The target is a Coenzyme Q-binding protein COQ10 START domain-containing protein from Pseudonocardiaceae. Its binding site is a largely helical, hydrophobic surface, edged with arginines and bordered by a loop.

Target sequence: MRSYRFRSTWLVAAAPNLVFGAVVDLAGYPDWWPDVRSVRRIDDDTAELVCRATLPFELVLRLRRAVEDESAGRIRVDLSGDLEGFLAGRITDLGGTTRLEIVQEVVAHKRILRRFDRVARPVFRANHALMMGRGRRGLVAHLTNGI

Starting minibinder, 66 residues: SDYDALFLLIRALAASFANVETKENLDNLKEALTSILEYVLEHPGKFTPEQIEFVKASHEKVMARQ

In silico complex, binder last:
Amino acid sequence: MRSYRFRSTWLVAAAPNLVFGAVVDLAGYPDWWPDVRSVRRIDDDTAELVCRATLPFELVLRLRRAVEDESAGRIRVDLSGDLEGFLAGRITDLGGTTRLEIVQEVVAHKRILRRFDRVARPVFRANHALMMGRGRRGLVAHLTNGI
Amino acid sequence: SDYDALFLLIRALAASFANVETKENLDNLKEALTSILEYVLEHPGKFTPEQIEFVKASHEKVMARQ
């Protein structure tokens, strides 16, 4: 009821190491993902991100690195703040194209989302989908333009 | 109020209609606006007539799109 589970698959015409490098570089996110408005480094493993997608509120998130295993193609960050849970990525080389599978499982602590529970779920899901679409297009543009 | 804040969310989501580029995102928007319409009609005293008509019109517009 109060938790959300999201799955996304991004196909990126770039080498797996470039996709991995962009995904783990949290400080670089505002350069290609318009919904990520700012990133502030807290320590080597932790950053604060301010995100704003289509809905007129910010999500202030603390991301803590948990897994960055390039050889296995696995990424995991733990989330706290306005969303609590995790984001996991899996990178597969398809030959000329890299598949990035993203799973997110979070509890949203934003009061407006809790207040209007029934209507808030599909609204936030739509907001998330729009944000992920911009992220996919941004990453593709970033990696194909930046070689 | 909380209902005013909710309406701002509704308006922002409805305005994103022009920027929807994928079938998946369009379907998500259709589902969201349908849920919004149902909610607004179940709570008419919480929304002005103008707000209700905005939701109805937004829903019609998105459902007509292919």

All structures and binding outcomes here are computed predictions, untested by experiment. Below, residues numbered 42 or lower belong to the binder, and those numbered 54 or higher to the target. Binder positions 2 to 19 lie on its first helix, and 25 to 42 on its second.

Trial 1 makes N19E and L29F. N19 has no stable contact, and L29 only grazes the target's A126. The mutant should bind more avidly than the starting design. E19 forms salt bridges with R134 and R137 and touches L130, while F29 covers A126 and L130. Charge pairing and added hydrophobic contact may both help, and both substitutions are carried forward.

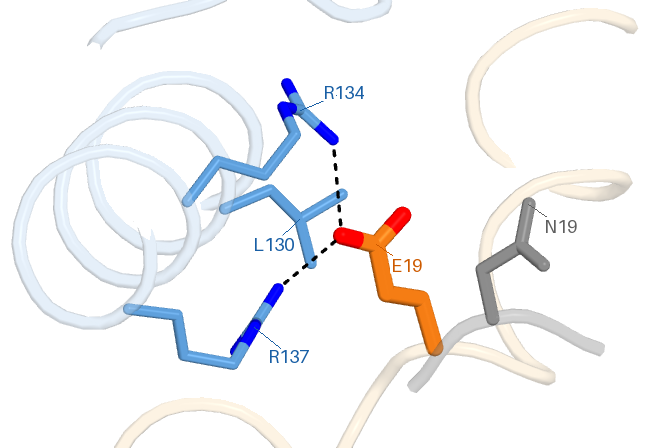
N19E beside L130, R134 and R137, with the old side chain gray, the new one orange and target residues blue. Here and below, any dashes link polar atoms that lie close in one sampled model; the description keeps to bonds found in a majority of the models.

Trial 2 makes N25V and E31W, at residues resting on A129 and P122 respectively. The pair appears to have no effect on predicted binding. V25 adds L130 and W31 adds R125, but the extra surface seems to be worth little, and neither is kept.

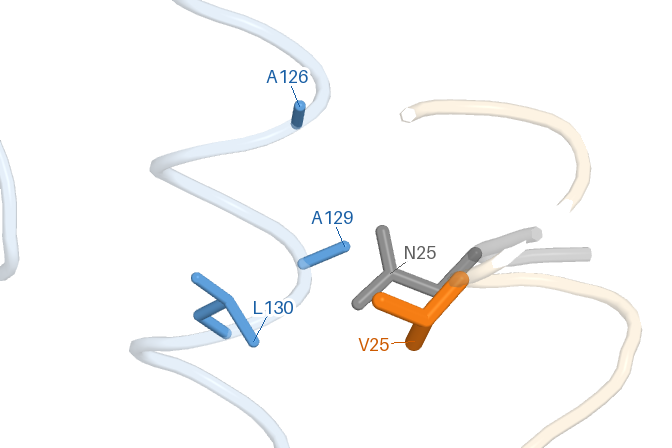
N25V near target A126, A129 and L130.

Trial 3 combines Y3R, N28T and E42R. Y3 lies against F116, N28 against A126, and E42 pairs with R118. What these produce is weaker predicted binding. T28 adds R125, but neither arginine finds a steady partner, and D2 loses R111. Positive charge probably suits this arginine-rich surface poorly.

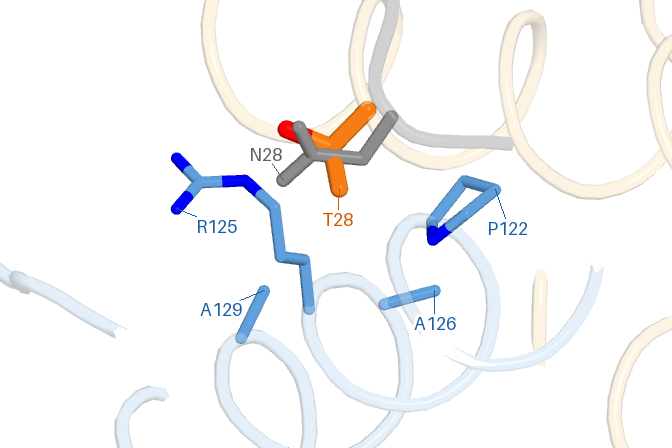
N28T with target P122, R125, A126 and A129.

Trial 4 makes D2Y, E19L and A32W. D2 pairs with R111 and R115, E19 with R134 and R137, and A32 sits against P122 and V123. Against the best design so far, the prediction is far weaker. The binder cannot be placed reliably, so its contacts are unknown. Removing two paired acids could be responsible, as could crowding at position 32.

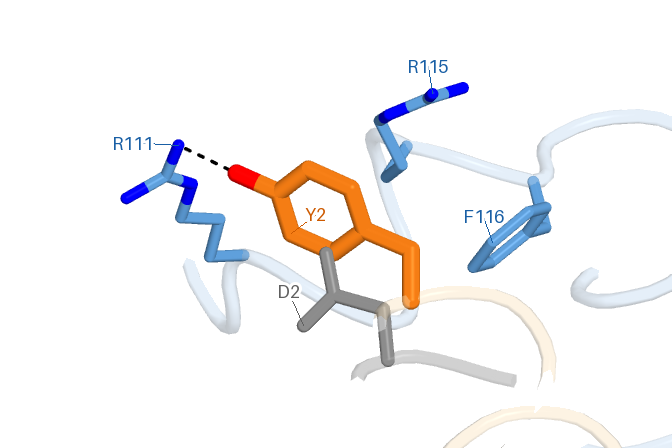
D2Y with target R111, R115 and F116.

Trial 5 models E31L and A32I, where both old residues touch P122 and A32 also meets V123. The change appears to impair predicted binding severely. L31 loses steady contact, I32 trades V123 for A126, and N28 and Y39 each lose a contact. A branched side chain at 32 may push the second helix out of its seat.

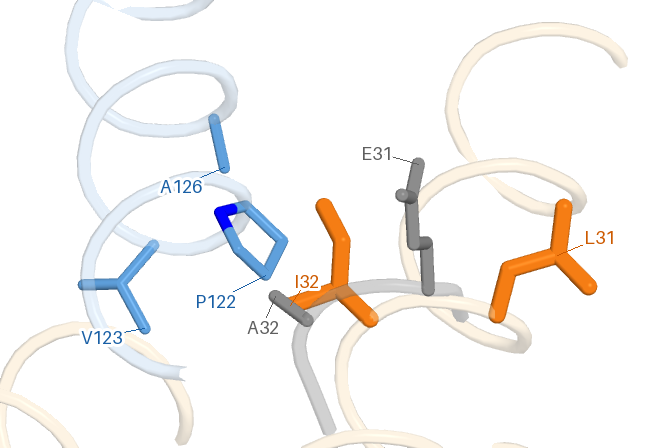
A32I and E31L beside target P122, V123 and A126.

Trial 6 makes D2P and L8Y. D2 bridges to R111 and R115, while L8 just brushes P56. The modeled interaction loses strength against the best design so far. Y8 settles on P56 and P2 touches R115 and F116, but proline cannot form the salt bridges, which is the likely cost.

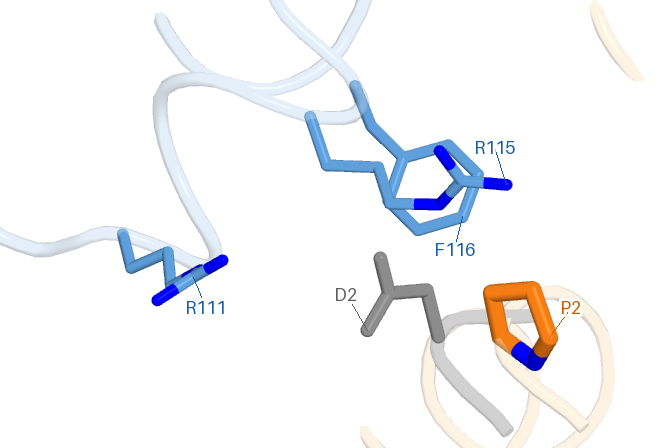
D2P with target R111, R115 and F116.

Trial 7 makes E31M and E42T, replacing acids that contact P122 and R118 respectively. The mutant should bind about as well as the best design so far, which stays in place. M31 hardly reaches P122 and T42 loses the salt bridge. Both acids seem dispensable, although new contacts elsewhere with I112 and V119 may compensate.

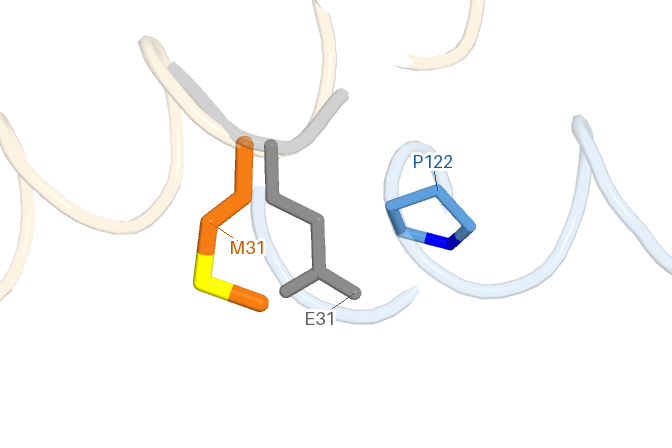
E31M next to target P122.

Trial 8 combines Y3M, A5I and E42Y. Y3 rests on F116, A5 grazes I112, and E42 pairs with R118. The set appears to impair predicted binding greatly. M3 keeps F116 and I5 meets I112, but the E42–R118 and D2–R111 salt bridges disappear. Since trial 7 tolerates losing the former, the first-helix changes are plausible culprits.

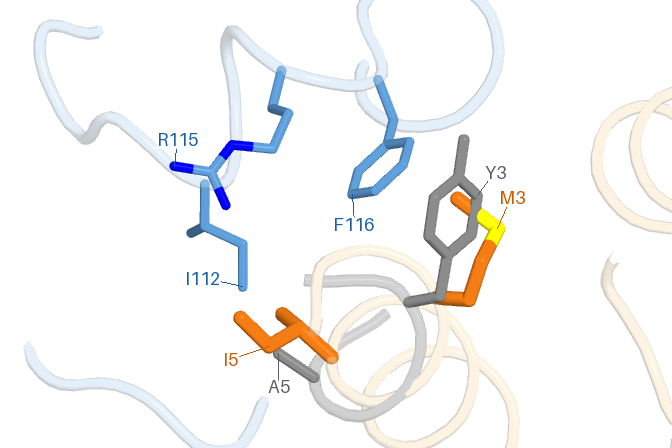
Y3M and A5I with target I112, R115 and F116.

Trial 9 makes L8D and Y39I. L8 skims P56, and Y39 lies on F116 and V119. What the pair produces is much tighter predicted binding, and both are carried forward. D8 remains peripheral and I39 touches F116. Elsewhere A12 gains T54, N28 gains R125 and S35 gains V119, while contacts with I112 and V123 are lost. These shifts do not clearly explain so large a gain, though added negative charge may suit the basic site.

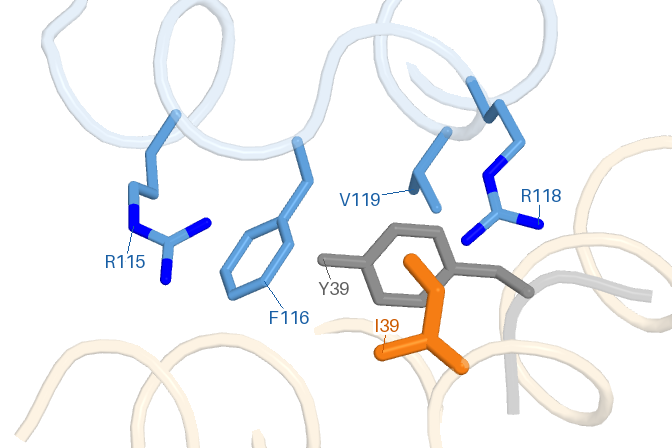
Y39I among target R115, F116, R118 and V119.

Trial 10 makes L13T, N25Q and F29H. L13 touches L55, N25 touches A129, and F29 covers A126 and L130. Against the best design so far, the prediction is stronger, and all three are kept. T13 makes only light contact and H29 retains L130, while Q25 meets L130 and hydrogen-bonds to the backbone of A129. The longer amide's reach may outweigh losses such as the E19–R137 salt bridge, but its effect is not isolated.

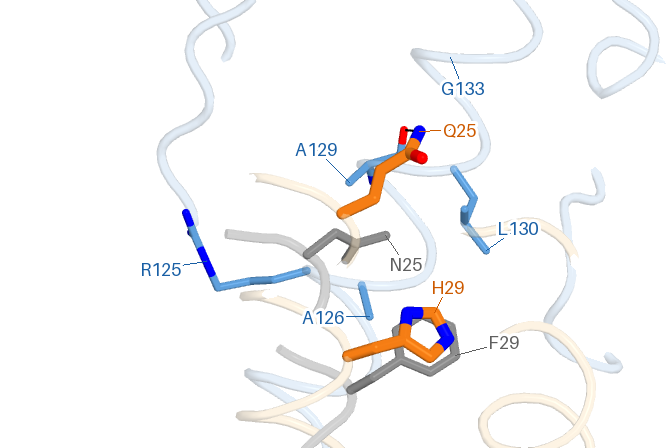
N25Q and F29H near target A126, A129 and L130.

Trial 11 models S35V and E38K, where S35 touches V119 and E38 scarcely meets R118. The pair appears to leave predicted binding unaffected and is not kept. V35 adds P122 and K38 stays marginal, which may be why the charge reversal is tolerated.

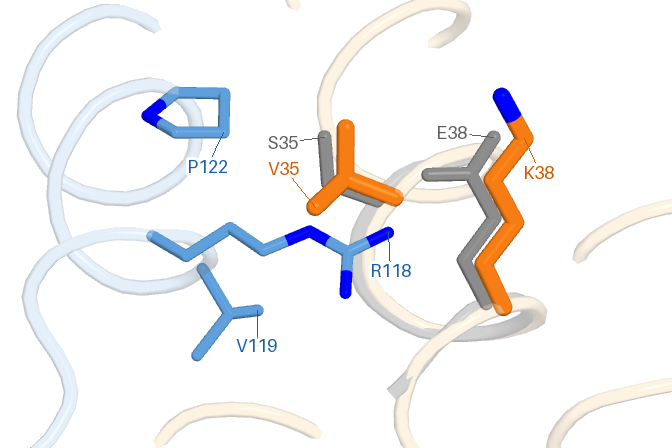
S35V and E38K with target R118, V119 and P122.

Trial 12 combines Y3I, S16L and N28W, at residues touching F116, T54 and A126 respectively. The modeled interaction loses much of its strength. L16 adds N127 and L130, and W28 adds R125, but I3 leaves F116 and D2 loses R111. The added bulk apparently cannot make up for loosening the start of the first helix, and may contribute to it.

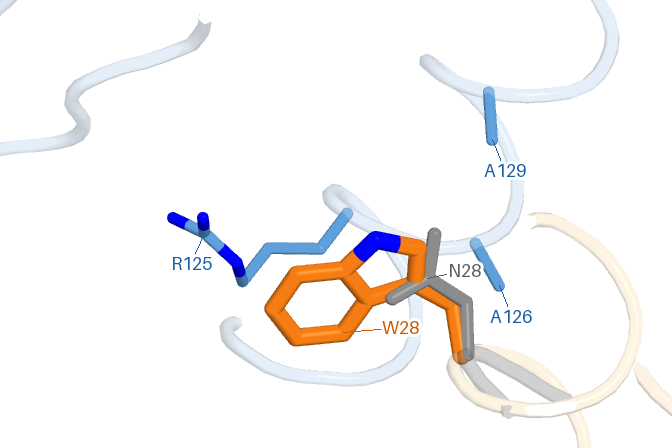
N28W beside target R125, A126 and A129.

Trial 13 makes L6N and Q25I. L6 lies against F116, and Q25 bonds to the A129 backbone. The mutant should bind far less avidly than the best design so far. No dependable bound arrangement emerges. Asparagine is a poor partner for phenylalanine, and isoleucine's side chain cannot hydrogen-bond, so either could be responsible.

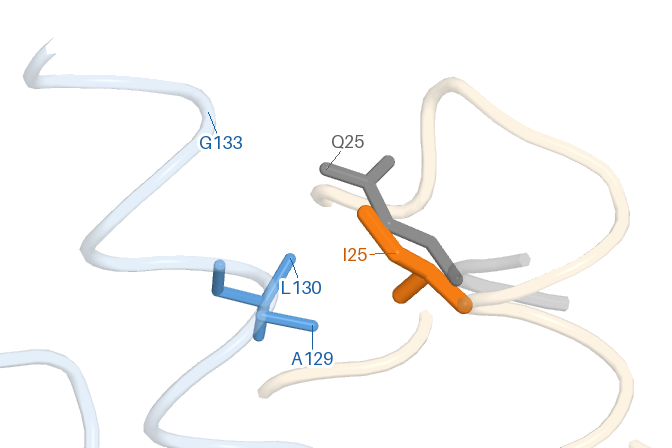
Q25I with target A129, L130 and G133.

Trial 14 makes L6F, T13V and E38W. L6 touches F116, T13 grazes L55 and V123, and E38 grazes R118. Together they appear to impair predicted binding. F6 adds V119, while V13 and W38 remain marginal. L9 trades F57 and I112 for V123, and A5 loses I112, suggesting an unfavorable shift of the first helix.

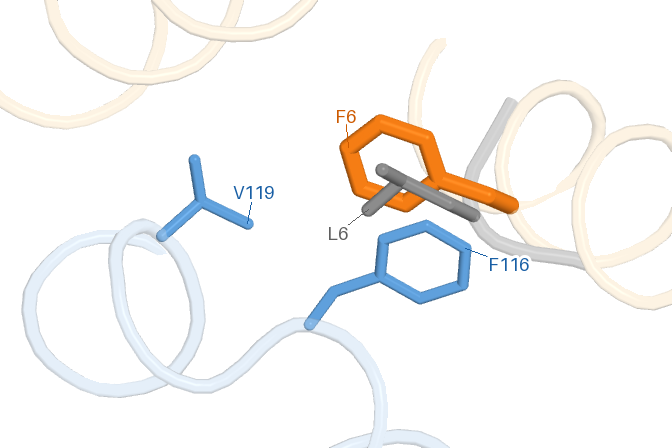
L6F against target F116 and V119.

Trial 15 makes D2V and A32L. D2 pairs with R111 and R115, and A32 nestles against P122 and V123. What they produce is far weaker predicted binding, with no reliable placement of the binder. Valine cannot form salt bridges, and leucine may be too large for position 32.

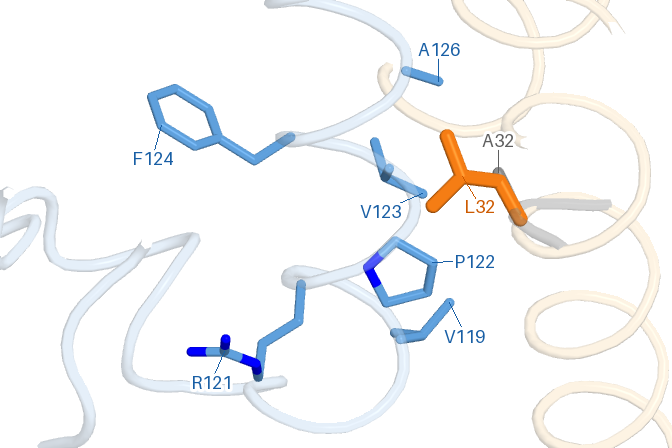
A32L laid onto the earlier design's pose, near target V119, P122, V123 and A126.

Trial 16 pairs E31K with A32L, at two residues that meet P122. Against the best design so far, the prediction is far weaker. The binding geometry is uncertain even with D2 intact. This strengthens the case for crowding at 32, although the lysine's charge could also hurt.

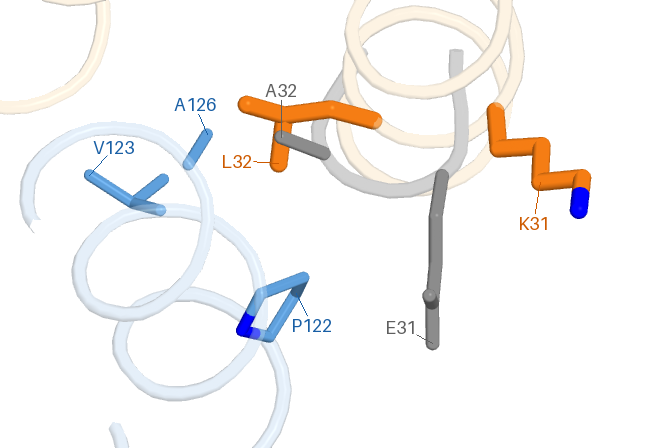
A32L and E31K with target P122, V123 and A126.

Trial 17 models A5E and I39Y, where A5 now touches I112 and I39 touches V119. The pair appears to leave predicted binding unaffected. E5 keeps I112 and adds a salt bridge with R111, and Y39 spans F116 and V119, but S35 loses V119. The gains and losses may cancel, and neither substitution is kept.

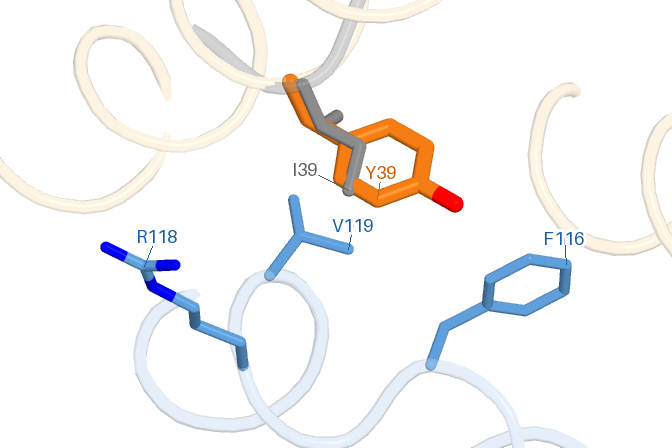
I39Y near target F116, R118 and V119.

Trial 18 makes A5E and I39F, replacing the same partners of I112 and V119. The modeled interaction keeps about the strength of the best design so far, which is retained. E5 again pairs with R111, and F39 covers F116 and V119 as tyrosine does, so the hydroxyl seems unimportant.

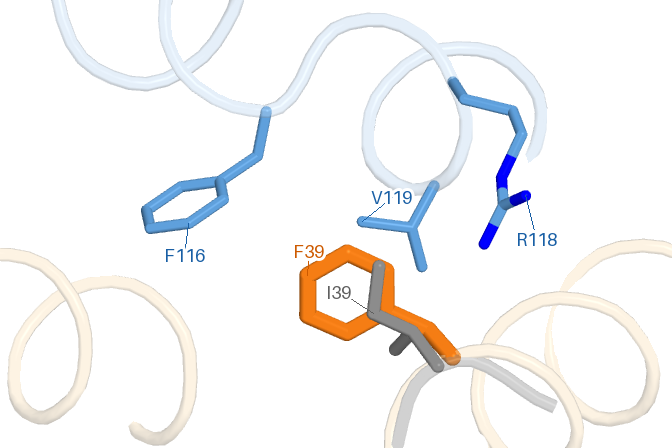
I39F near target F116, R118 and V119.

Trial 19 makes T13V and S16Q. T13 lightly brushes L55 and V123, and S16 rests on T54. The mutant should bind less avidly than the best design so far. V13 meets V123, and Q16 hydrogen-bonds to T54 and N127. However, A5 and L9 lose the same contacts as in trial 14, which also contains T13V, so that substitution may displace the first helix.

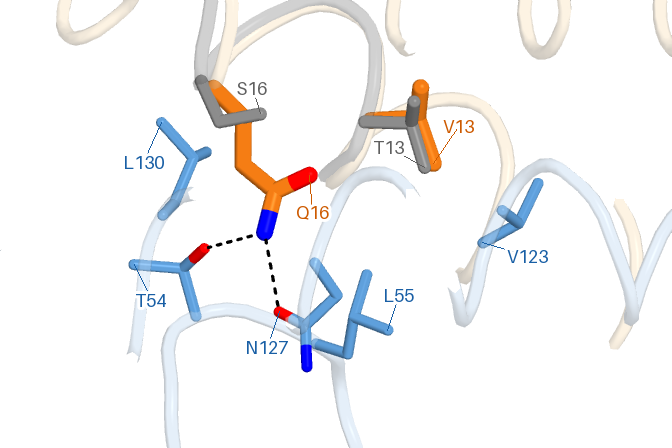
S16Q and T13V with target T54, L55, V123, N127 and L130.

The best design overall comes from trial 10. It carries L8D, L13T, N19E, N25Q, L29H and Y39I, and is predicted to bind far more strongly than the start, with a confidently modeled interface.

Final sequence: SDYDALFDLIRATAASFAEVETKEQLDNHKEALTSILEIVLEHPGKFTPEQIEFVKASHEKVMARQ

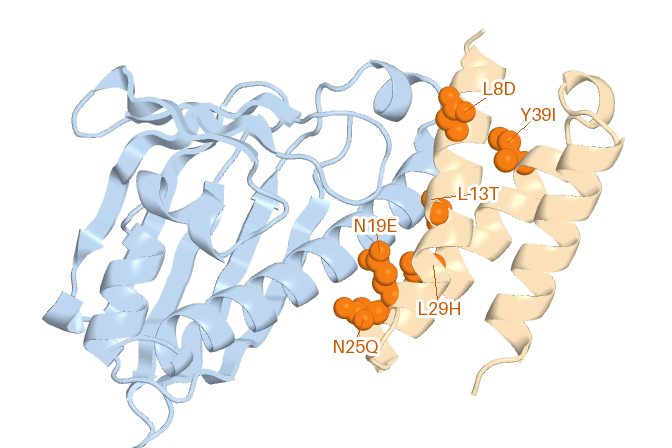
The final complex, with the target pale blue, the binder pale orange and side chains that differ from the start as orange spheres.

The predictions favor a binder with acids facing the arginines at both ends of the site: D2 for R111 and R115, E19 for R134, and the loop residue E21 for R137. Between them, they favor hydrophobic packing, with Y3 and L6 on F116, L9 on the L55–F57 loop and I112, and I36 on V119 and V123. They also favor a small alanine at 32 against P122 and V123, and the polar combination of T13, H29 and Q25, whose amide reaches the A129 backbone. Positions 31, 35, 38 and 42 allow some variation, and 39 accepts isoleucine or, alongside A5E, an aromatic ring.

The predictions disfavor enlarging A32, replacing D2, Y3 or L6, adding bulk at 16, and placing valine at 13, though each was tested only with other substitutions. Extra contacts tend not to pay when they come at the expense of the first helix's hold on R111, I112 and F116.